Student: What surface does this 75-residue minibinder cover on its target, a Cellulomonas protein of the polyketide cyclase/dehydrase and lipid transport family?

Target: MGVPKETSASIEIPVNPDLAWRALTTAAGAPTEPPVWHLEHAAVTLDTFSPAEAAGGYGAWNGVEYRVSAHLVPRGARQTLVVLTAESDLEPHGIAGAARAARSRRQVRRDLEALAAAVGEQVARWSTTAG

Starting binder: QKYSKGEVEYYAKELPDGTLKVLLLFPMIDYKKGKTLYLSPKVVIVKSEKEAEEAAKKHDKENREFYKDELEELQ

Backbone model:
Amino acid sequence: MGVPKETSASIEIPVNPDLAWRALTTAAGAPTEPPVWHLEHAAVTLDTFSPAEAAGGYGAWNGVEYRVSAHLVPRGARQTLVVLTAESDLEPHGIAGAARAARSRRQVRRDLEALAAAVGEQVARWSTTAG
Amino acid sequence: QKYSKGEVEYYAKELPDGTLKVLLLFPMIDYKKGKTLYLSPKVVIVKSEKEAEEAAKKHDKENREFYKDELEELQ
Repeated sequence: MGVPKETSASIEIPVNPDLAWRALTTAAGAPTEPPVWHLEHAAVTLDTFSPAEAAGGYGAWNGVEYRVSAHLVPRGARQTLVVLTAESDLEPHGIAGAARAARSRRQVRRDLEALAAAVGEQVARWSTTAG
Repeated sequence: QKYSKGEVEYYAKELPDGTLKVLLLFPMIDYKKGKTLYLSPKVVIVKSEKEAEEAAKKHDKENREFYKDELEELQ
């Protein structure tokens, strides 16, 4: 019970928010319309987004729906904090419901952490090829 | 698992009409991983930096209550 209700993953990367947005959308594998982010355990359908600033949408992990958000926070001219969060409205019932919710939280955490890491890897890849 | 509270944080951008678009965050420090969790992102539109600070303090107070069971570092 010491784990927060909301899941959060973040990464600070040495690029401006426009480049951070490109890294995020590239890492999420999503140039479809409407925009869909394809993560290991869920697809997130975006219903709001402001390029270089924020995105939001819904995805389901283990049958549990989460509101997912991303926020790009400028920390300097060439520094951006990318914050990814997910929270669920589901109130589980019984032992089986609690187990489903707990598994869904683990999957969400793994997927958001993997996406944050993938953003960092994308930026690093660009840095090594930008000669 | 208990967390400590990070500093009150917000990020403001001036819009063309002179108002501020403010992102509010609720940072908590995860001692096991040695990193900050940025929770409860919320966007508000305010008229001044003073209003941004007031919104950030309100957001912080509400989330401290919401996360009080996770924030038992200092009693």

Tutor: It covers several strands and a loop near the target's N-terminus. Binder Tyr38 and Ser40 make backbone hydrogen bonds to target Ser8 and Glu6. Alongside, the target offers a nonpolar patch of Val73, Leu81 and Val83, and charges such as Glu53 and Arg75. Every structure and binding outcome here is computed, not measured. Each trial is compared with the parent, the best design so far.

Student: Does the model have the Phe66Arg variant binding less well than the parent?

Tutor: No, it is predicted to bind better, and becomes the parent. Phe66, on the binder's helix, has no stable target contact. Arginine, long and positively charged, forms a salt bridge with target Glu87, which probably explains the gain.

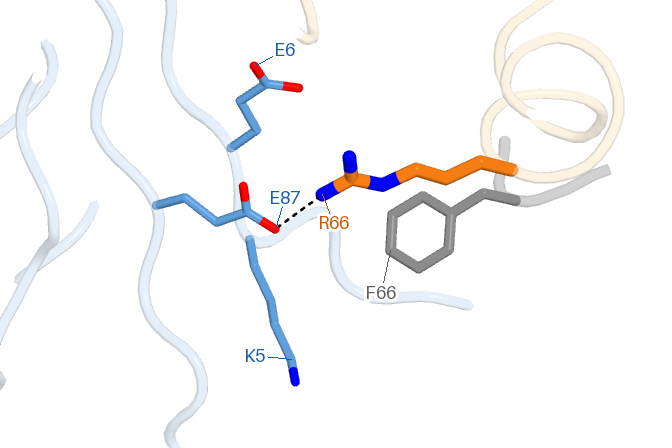
Phe66Arg near target Lys5, Glu6 and Glu87, with the old side chain gray, the new one orange and target residues blue. Each close-up shows one of several predicted models, with close polar atoms joined by dashes; the text counts only contacts that most of the models share.

Student: Is Leu39Pro predicted to bind less or more avidly than the parent?

Tutor: Far less avidly, by the prediction. Leu39, in a binder loop, rests against target Glu6, which proline only grazes. Binder Tyr38 also loses its backbone hydrogen bond to target Ser8. Proline restricts the backbone and lacks an amide hydrogen, so it may distort this pairing.

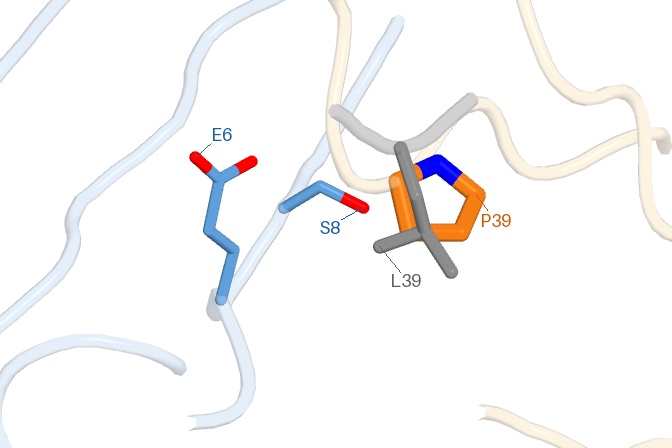
Leu39Pro beside target Glu6 and Ser8.

Student: Can I order Lys35Ser, Leu39His, Pro41Thr and Glu70Leu together without worrying about losing binding?

Tutor: No, binding is expected to drop. Binder His39 gains a hydrogen bond to target Ser8, but Thr41 keeps only target His71 of proline's two partners, losing Thr85. Binder positions 35 and 70 give up faint contacts, and Arg66 loses its salt bridge. No single change can be blamed.

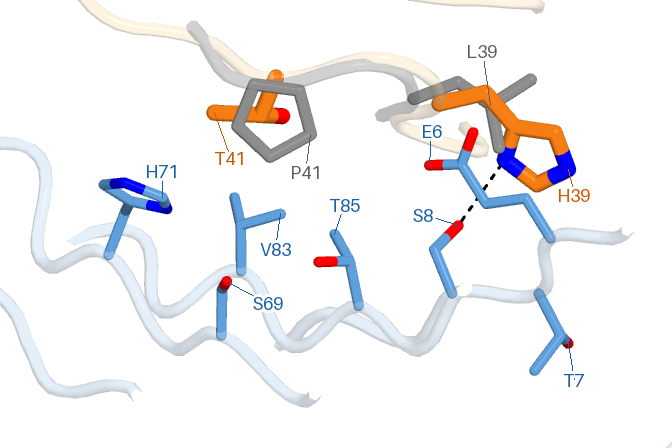
Pro41Thr and Leu39His with target Glu6, Ser8, His71 and Thr85.

Student: Does Leu37Ser bind less well than the parent in the model?

Tutor: Yes, predicted binding is weaker. Leu37, on the binder's third strand, lies against target Ser8. Serine makes no lasting contact, presumably being too small to cover that spot.

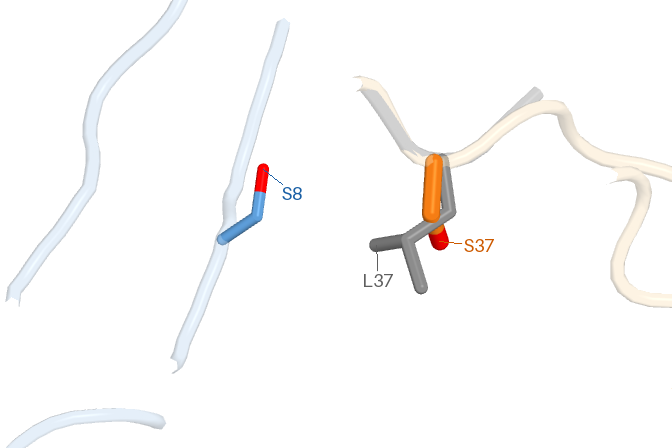
Leu37Ser next to target Ser8.

Student: With Leu39Arg, Ser40Lys and Asn63Gln, is modelled binding less or more avid?

Tutor: More avid, the model says, and all three carry forward. In the binder's loop, Arg39 replaces simple packing with a salt bridge to target Glu6 and a hydrogen bond to its backbone. Lys40 keeps serine's backbone bond to Glu6, lies against target Thr85 and pairs with Glu87. Positive charges plausibly suit these acidic neighbors, while position 63 stays off the target. The binder also shifts, bringing its Leu25 onto target Val73, so the credit cannot be divided.

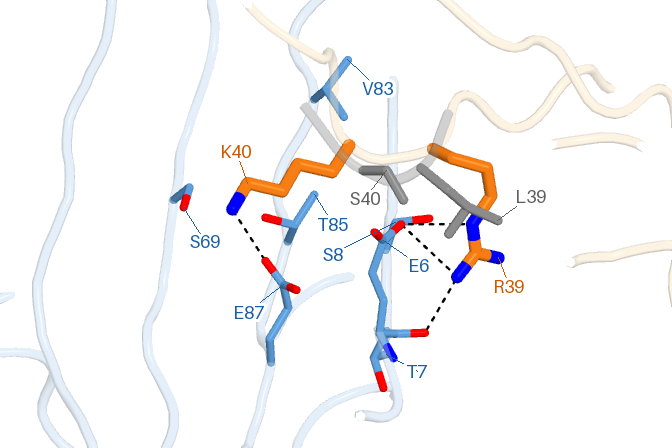
Ser40Lys and Leu39Arg with target Glu6, Thr85 and Glu87.

Student: Can I order Tyr3Phe, Leu37Val, Lys40Gly and Gln63Lys without risking binding?

Tutor: No, a large drop is predicted. Without the hydroxyl, binder residue 3 cannot hydrogen-bond to target Arg75, and its packing there goes too. The shorter Val37 leaves target Ser8 and Ala9, and Gly40 has no side chain for Thr85 or Glu87. Binder Lys63 gains a salt bridge to target Glu6, but Arg39 loses its own.

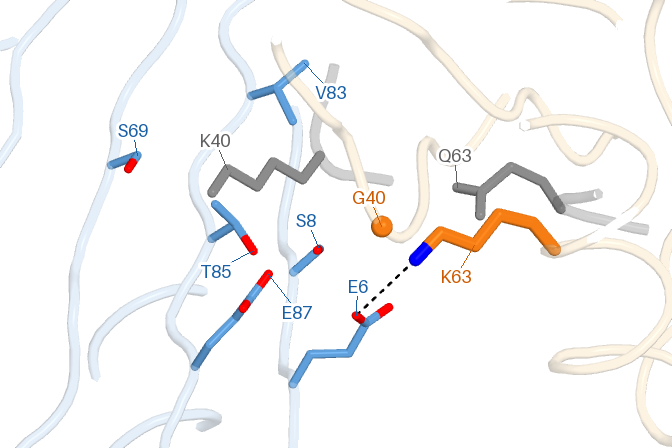
Lys40Gly and Gln63Lys with target Glu6, Ser8, Thr85 and Glu87.

Student: Is Met28Leu computed to bind less well than the parent?

Tutor: Yes, far less well in the model. Neither side chain, on the binder's second strand, holds a target contact, so direct contacts don't explain it. Binder Tyr38 loses a backbone bond to target Ser10 and Leu37 leaves target Ala9, suggesting an indirect effect through the binder's shape.

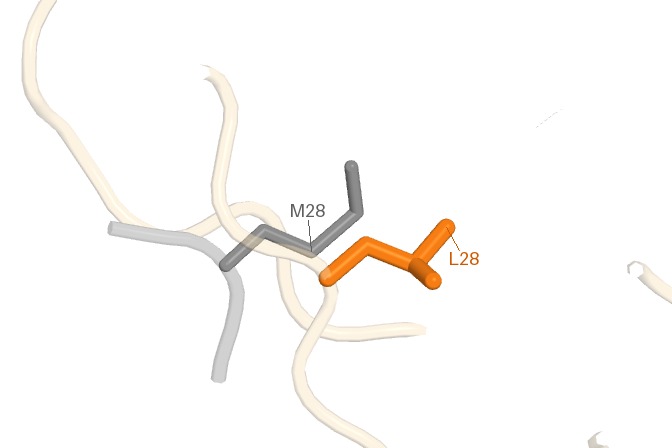
Met28Leu, with no target residue close enough to draw.

Student: Would you expect Leu25Ile, Leu37Ile and Pro41Leu together to bind less or more avidly?

Tutor: Much less avidly, as predicted here. Both isoleucines loosen the binder's strand contacts, position 25 with target Val73 and position 37 with Ser8 and Ala9. Branching nearer the backbone may spoil the fit despite similar greasiness. Binder Leu41 keeps proline's partners, target His71 and Val83, though nearby binder Arg39 loses its salt bridge.

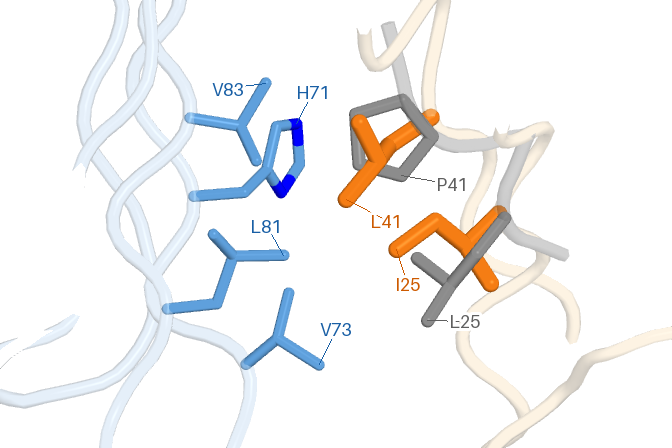
Pro41Leu and Leu25Ile with target His71, Val73, Leu81 and Val83.

Student: Could I order Leu37Phe, Arg39Gln and Tyr67Ser and count on keeping binding?

Tutor: No, it is expected to fall sharply. Neutral Gln39 loses both of arginine's bonds to target Glu6, and Ser67 loses a light touch there. Phe37, although larger than leucine, only brushes target Ser8, so bulk alone seems insufficient.

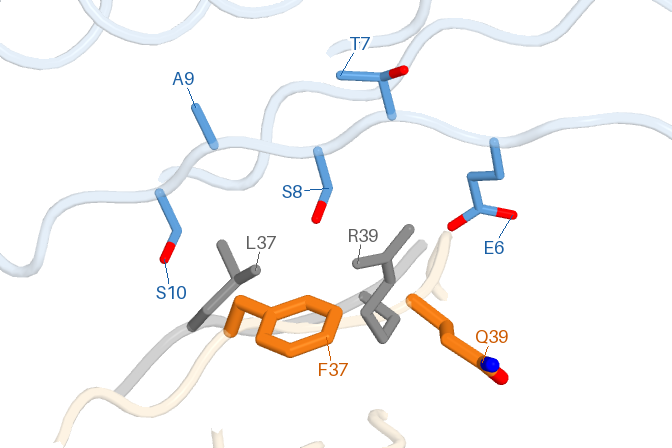
Arg39Gln and Leu37Phe along target Glu6 to Ser10.

Student: Does a trial of Leu37Ile, Tyr38Phe, Lys40Gln and Tyr67Asn give weaker predicted binding?

Tutor: Yes, much weaker in the model, and the binder shifts. On its third strand, Phe38 still covers target Leu81 but lacks the hydroxyl for bonding to Arg75. Uncharged Gln40 loses the salt bridge to target Glu87, while Ile37 and Asn67 hold no contact. Any of these could contribute.

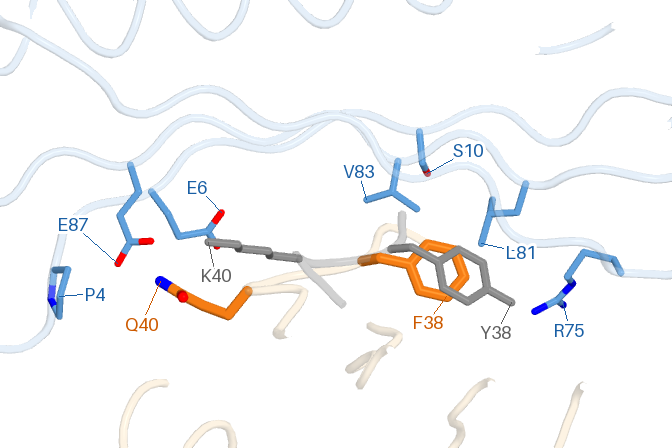
Tyr38Phe and Lys40Gln with target Glu6, Arg75, Leu81 and Glu87.

Student: With Glu14Lys, Leu23Trp, Leu24Met and Pro27Ala, is computed binding less or more avid?

Tutor: More avid, by the prediction, and this becomes the parent. On the binder's second strand, Leu23 hardly reaches target Val73, whereas tryptophan's broad ring covers both Val73 and Pro74. Binder Leu25 also gains target Leu81, and Tyr11 bonds to target Arg75. Fuller cover of the nonpolar patch is a plausible cause, though the other three changes, which make no stable target contact, may help indirectly.

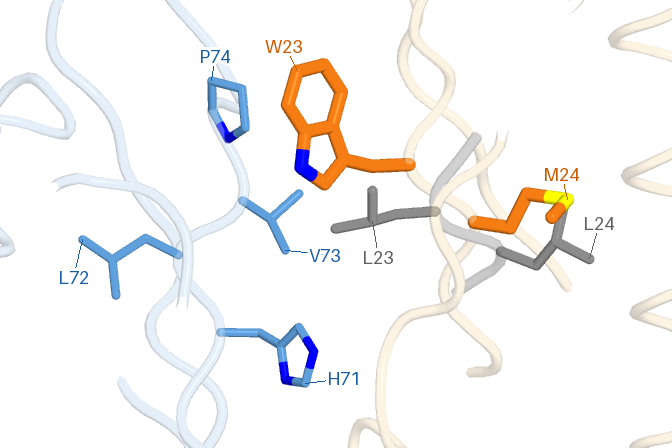
Leu23Trp and Leu24Met with target His71, Leu72, Val73 and Pro74.

Student: Can I order Leu25Ala, Leu37Arg, Lys40Gly and Arg66Glu without fear of losing binding?

Tutor: No, a steep loss is predicted. Small Ala25 largely uncovers target Val73 and Leu81, and Gly40 gives up target His71 and Thr85. The charges look unsuitable too: Arg37 sits near the target's positive Arg109, and Glu66 cannot form arginine's salt bridge with target Glu87.

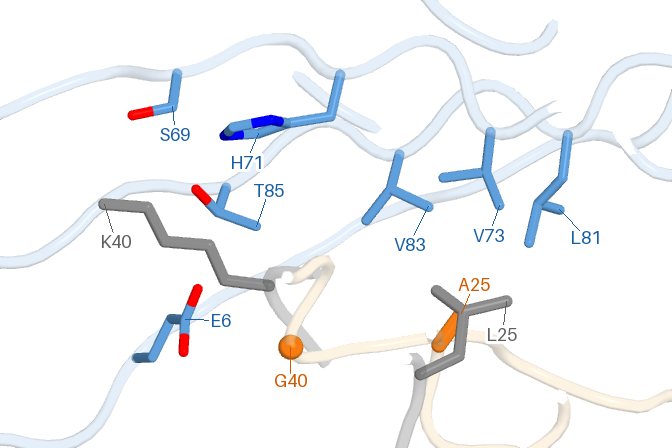
Lys40Gly and Leu25Ala with target His71, Val73, Leu81 and Thr85.

Student: Is the variant with Glu9Leu, Leu37Tyr, Arg39Thr and Tyr67Gln modelled to bind less well?

Tutor: Yes, predicted binding is far weaker. Leu9, on the binder's first strand, removes a salt bridge to target Arg75, which also loses its bond from binder Tyr38. Thr39 touches target Glu6 without arginine's polar bonds, and Tyr37 moves from target Ser8 to Arg109. Position 67 stays marginal. The lost charge pairs may outweigh a new one between binder Lys35 and target Glu113.

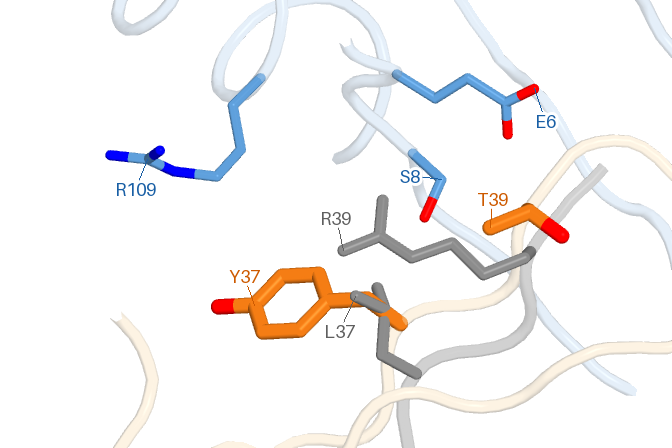
Arg39Thr and Leu37Tyr with target Glu6, Ser8 and Arg109.

Student: Should I expect less or more avid binding from Trp23Leu, Leu37Glu and Asp60Ala?

Tutor: Expect far less avid binding. Binder Leu23 keeps target Val73 but not Pro74, and Glu37 leaves target Ser8. Position 60 holds no contact either way. Binder Leu25 and Pro41 also slip off Val73, so thinner nonpolar packing may be part of the cost.

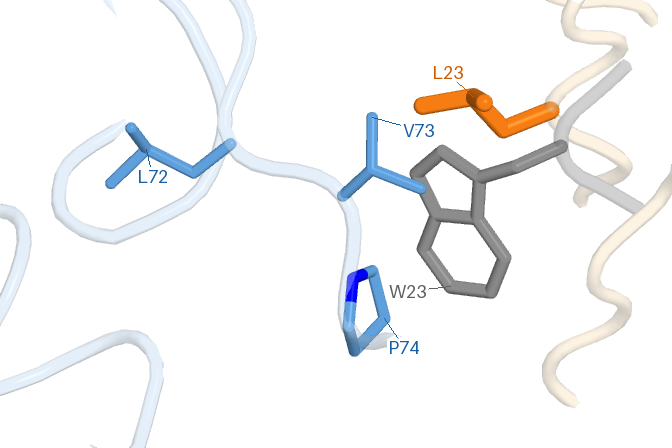
Trp23Leu with target Leu72, Val73 and Pro74.

Student: Can I order Glu9Ala, Pro41Lys and Arg66His without worrying about binding?

Tutor: No, the prediction is far worse. This variant cannot be placed reliably on the target, so its contacts are unknown. In the parent, Glu9 and Arg66 pair with target Arg75 and Glu87, and Pro41 nestles against target His71, Val73 and Val83. Removing both pairs while putting a charge on that largely nonpolar spot could explain it.

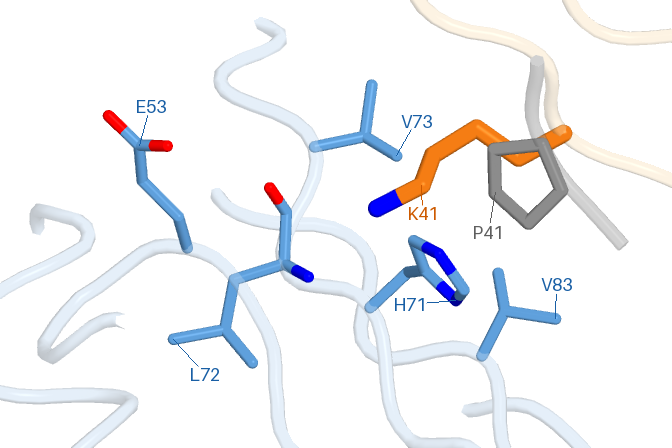
Pro41Lys, laid onto the parent's pose, near target Glu53, His71, Val73 and Val83.

Student: Does Lys40Gly alone bind less well than the parent in the model?

Tutor: Yes, it is predicted to bind far less well. Binder Lys40 makes a backbone bond to target Glu6 and lies across His71 and Thr85, whereas glycine only skims the surface. Losing the long side chain probably costs packing and leaves the loop too flexible to hold that bond.

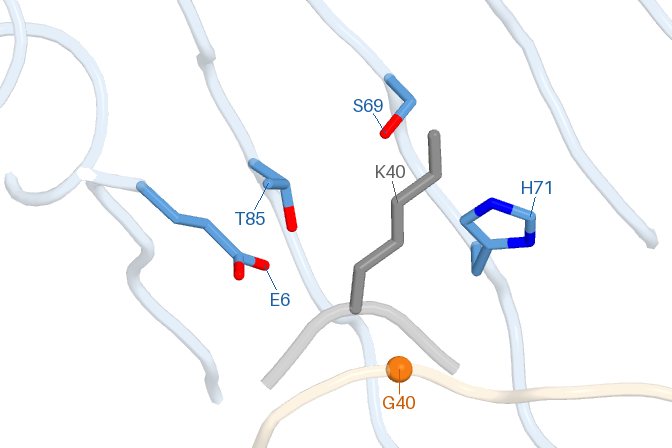
Lys40Gly with target Glu6, Ser69, His71 and Thr85.

Student: Which design comes out best overall?

Tutor: The one carrying Glu14Lys, Leu23Trp, Leu24Met, Pro27Ala, Leu39Arg, Ser40Lys, Asn63Gln and Phe66Arg. It is predicted to bind far better than the start, with a confidently modelled interface.

Its sequence: QKYSKGEVEYYAKKLPDGTLKVWMLFAMIDYKKGKTLYRKPKVVIVKSEKEAEEAAKKHDKEQRERYKDELEELQ

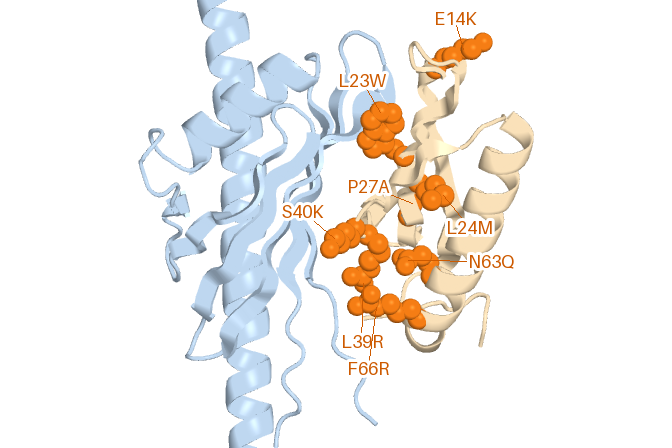
The final complex, with the target pale blue, the binder pale orange and side chains that differ from the start as orange spheres.

Student: So what does this target want from a binder?

Tutor: The predictions favor backbone bonds from binder positions 38 and 40 to target Ser8 and Glu6, supported by leucine at 37 and a long lysine at 40. They favor nonpolar cover of target Val73, Pro74, Leu81 and Val83, supplied by binder Trp23, Leu25, Tyr38 and Pro41. Around that, they favor complementary charges: binder Arg39, Arg66, Lys21 and Glu9 meet target Glu6, Glu87, Glu53 and Arg75 respectively, with binder Tyr11 and Tyr38 also hydrogen-bonding to Arg75.

Single changes in the binder argue against proline at 39, glycine at 40, serine at 37 and leucine at 28, even though that last position lies off the interface. The predictions also disfavor shrinking the nonpolar side chains, removing charge pairs and the other replacements tried for Leu37, but that evidence comes from grouped changes and is less certain for any one position.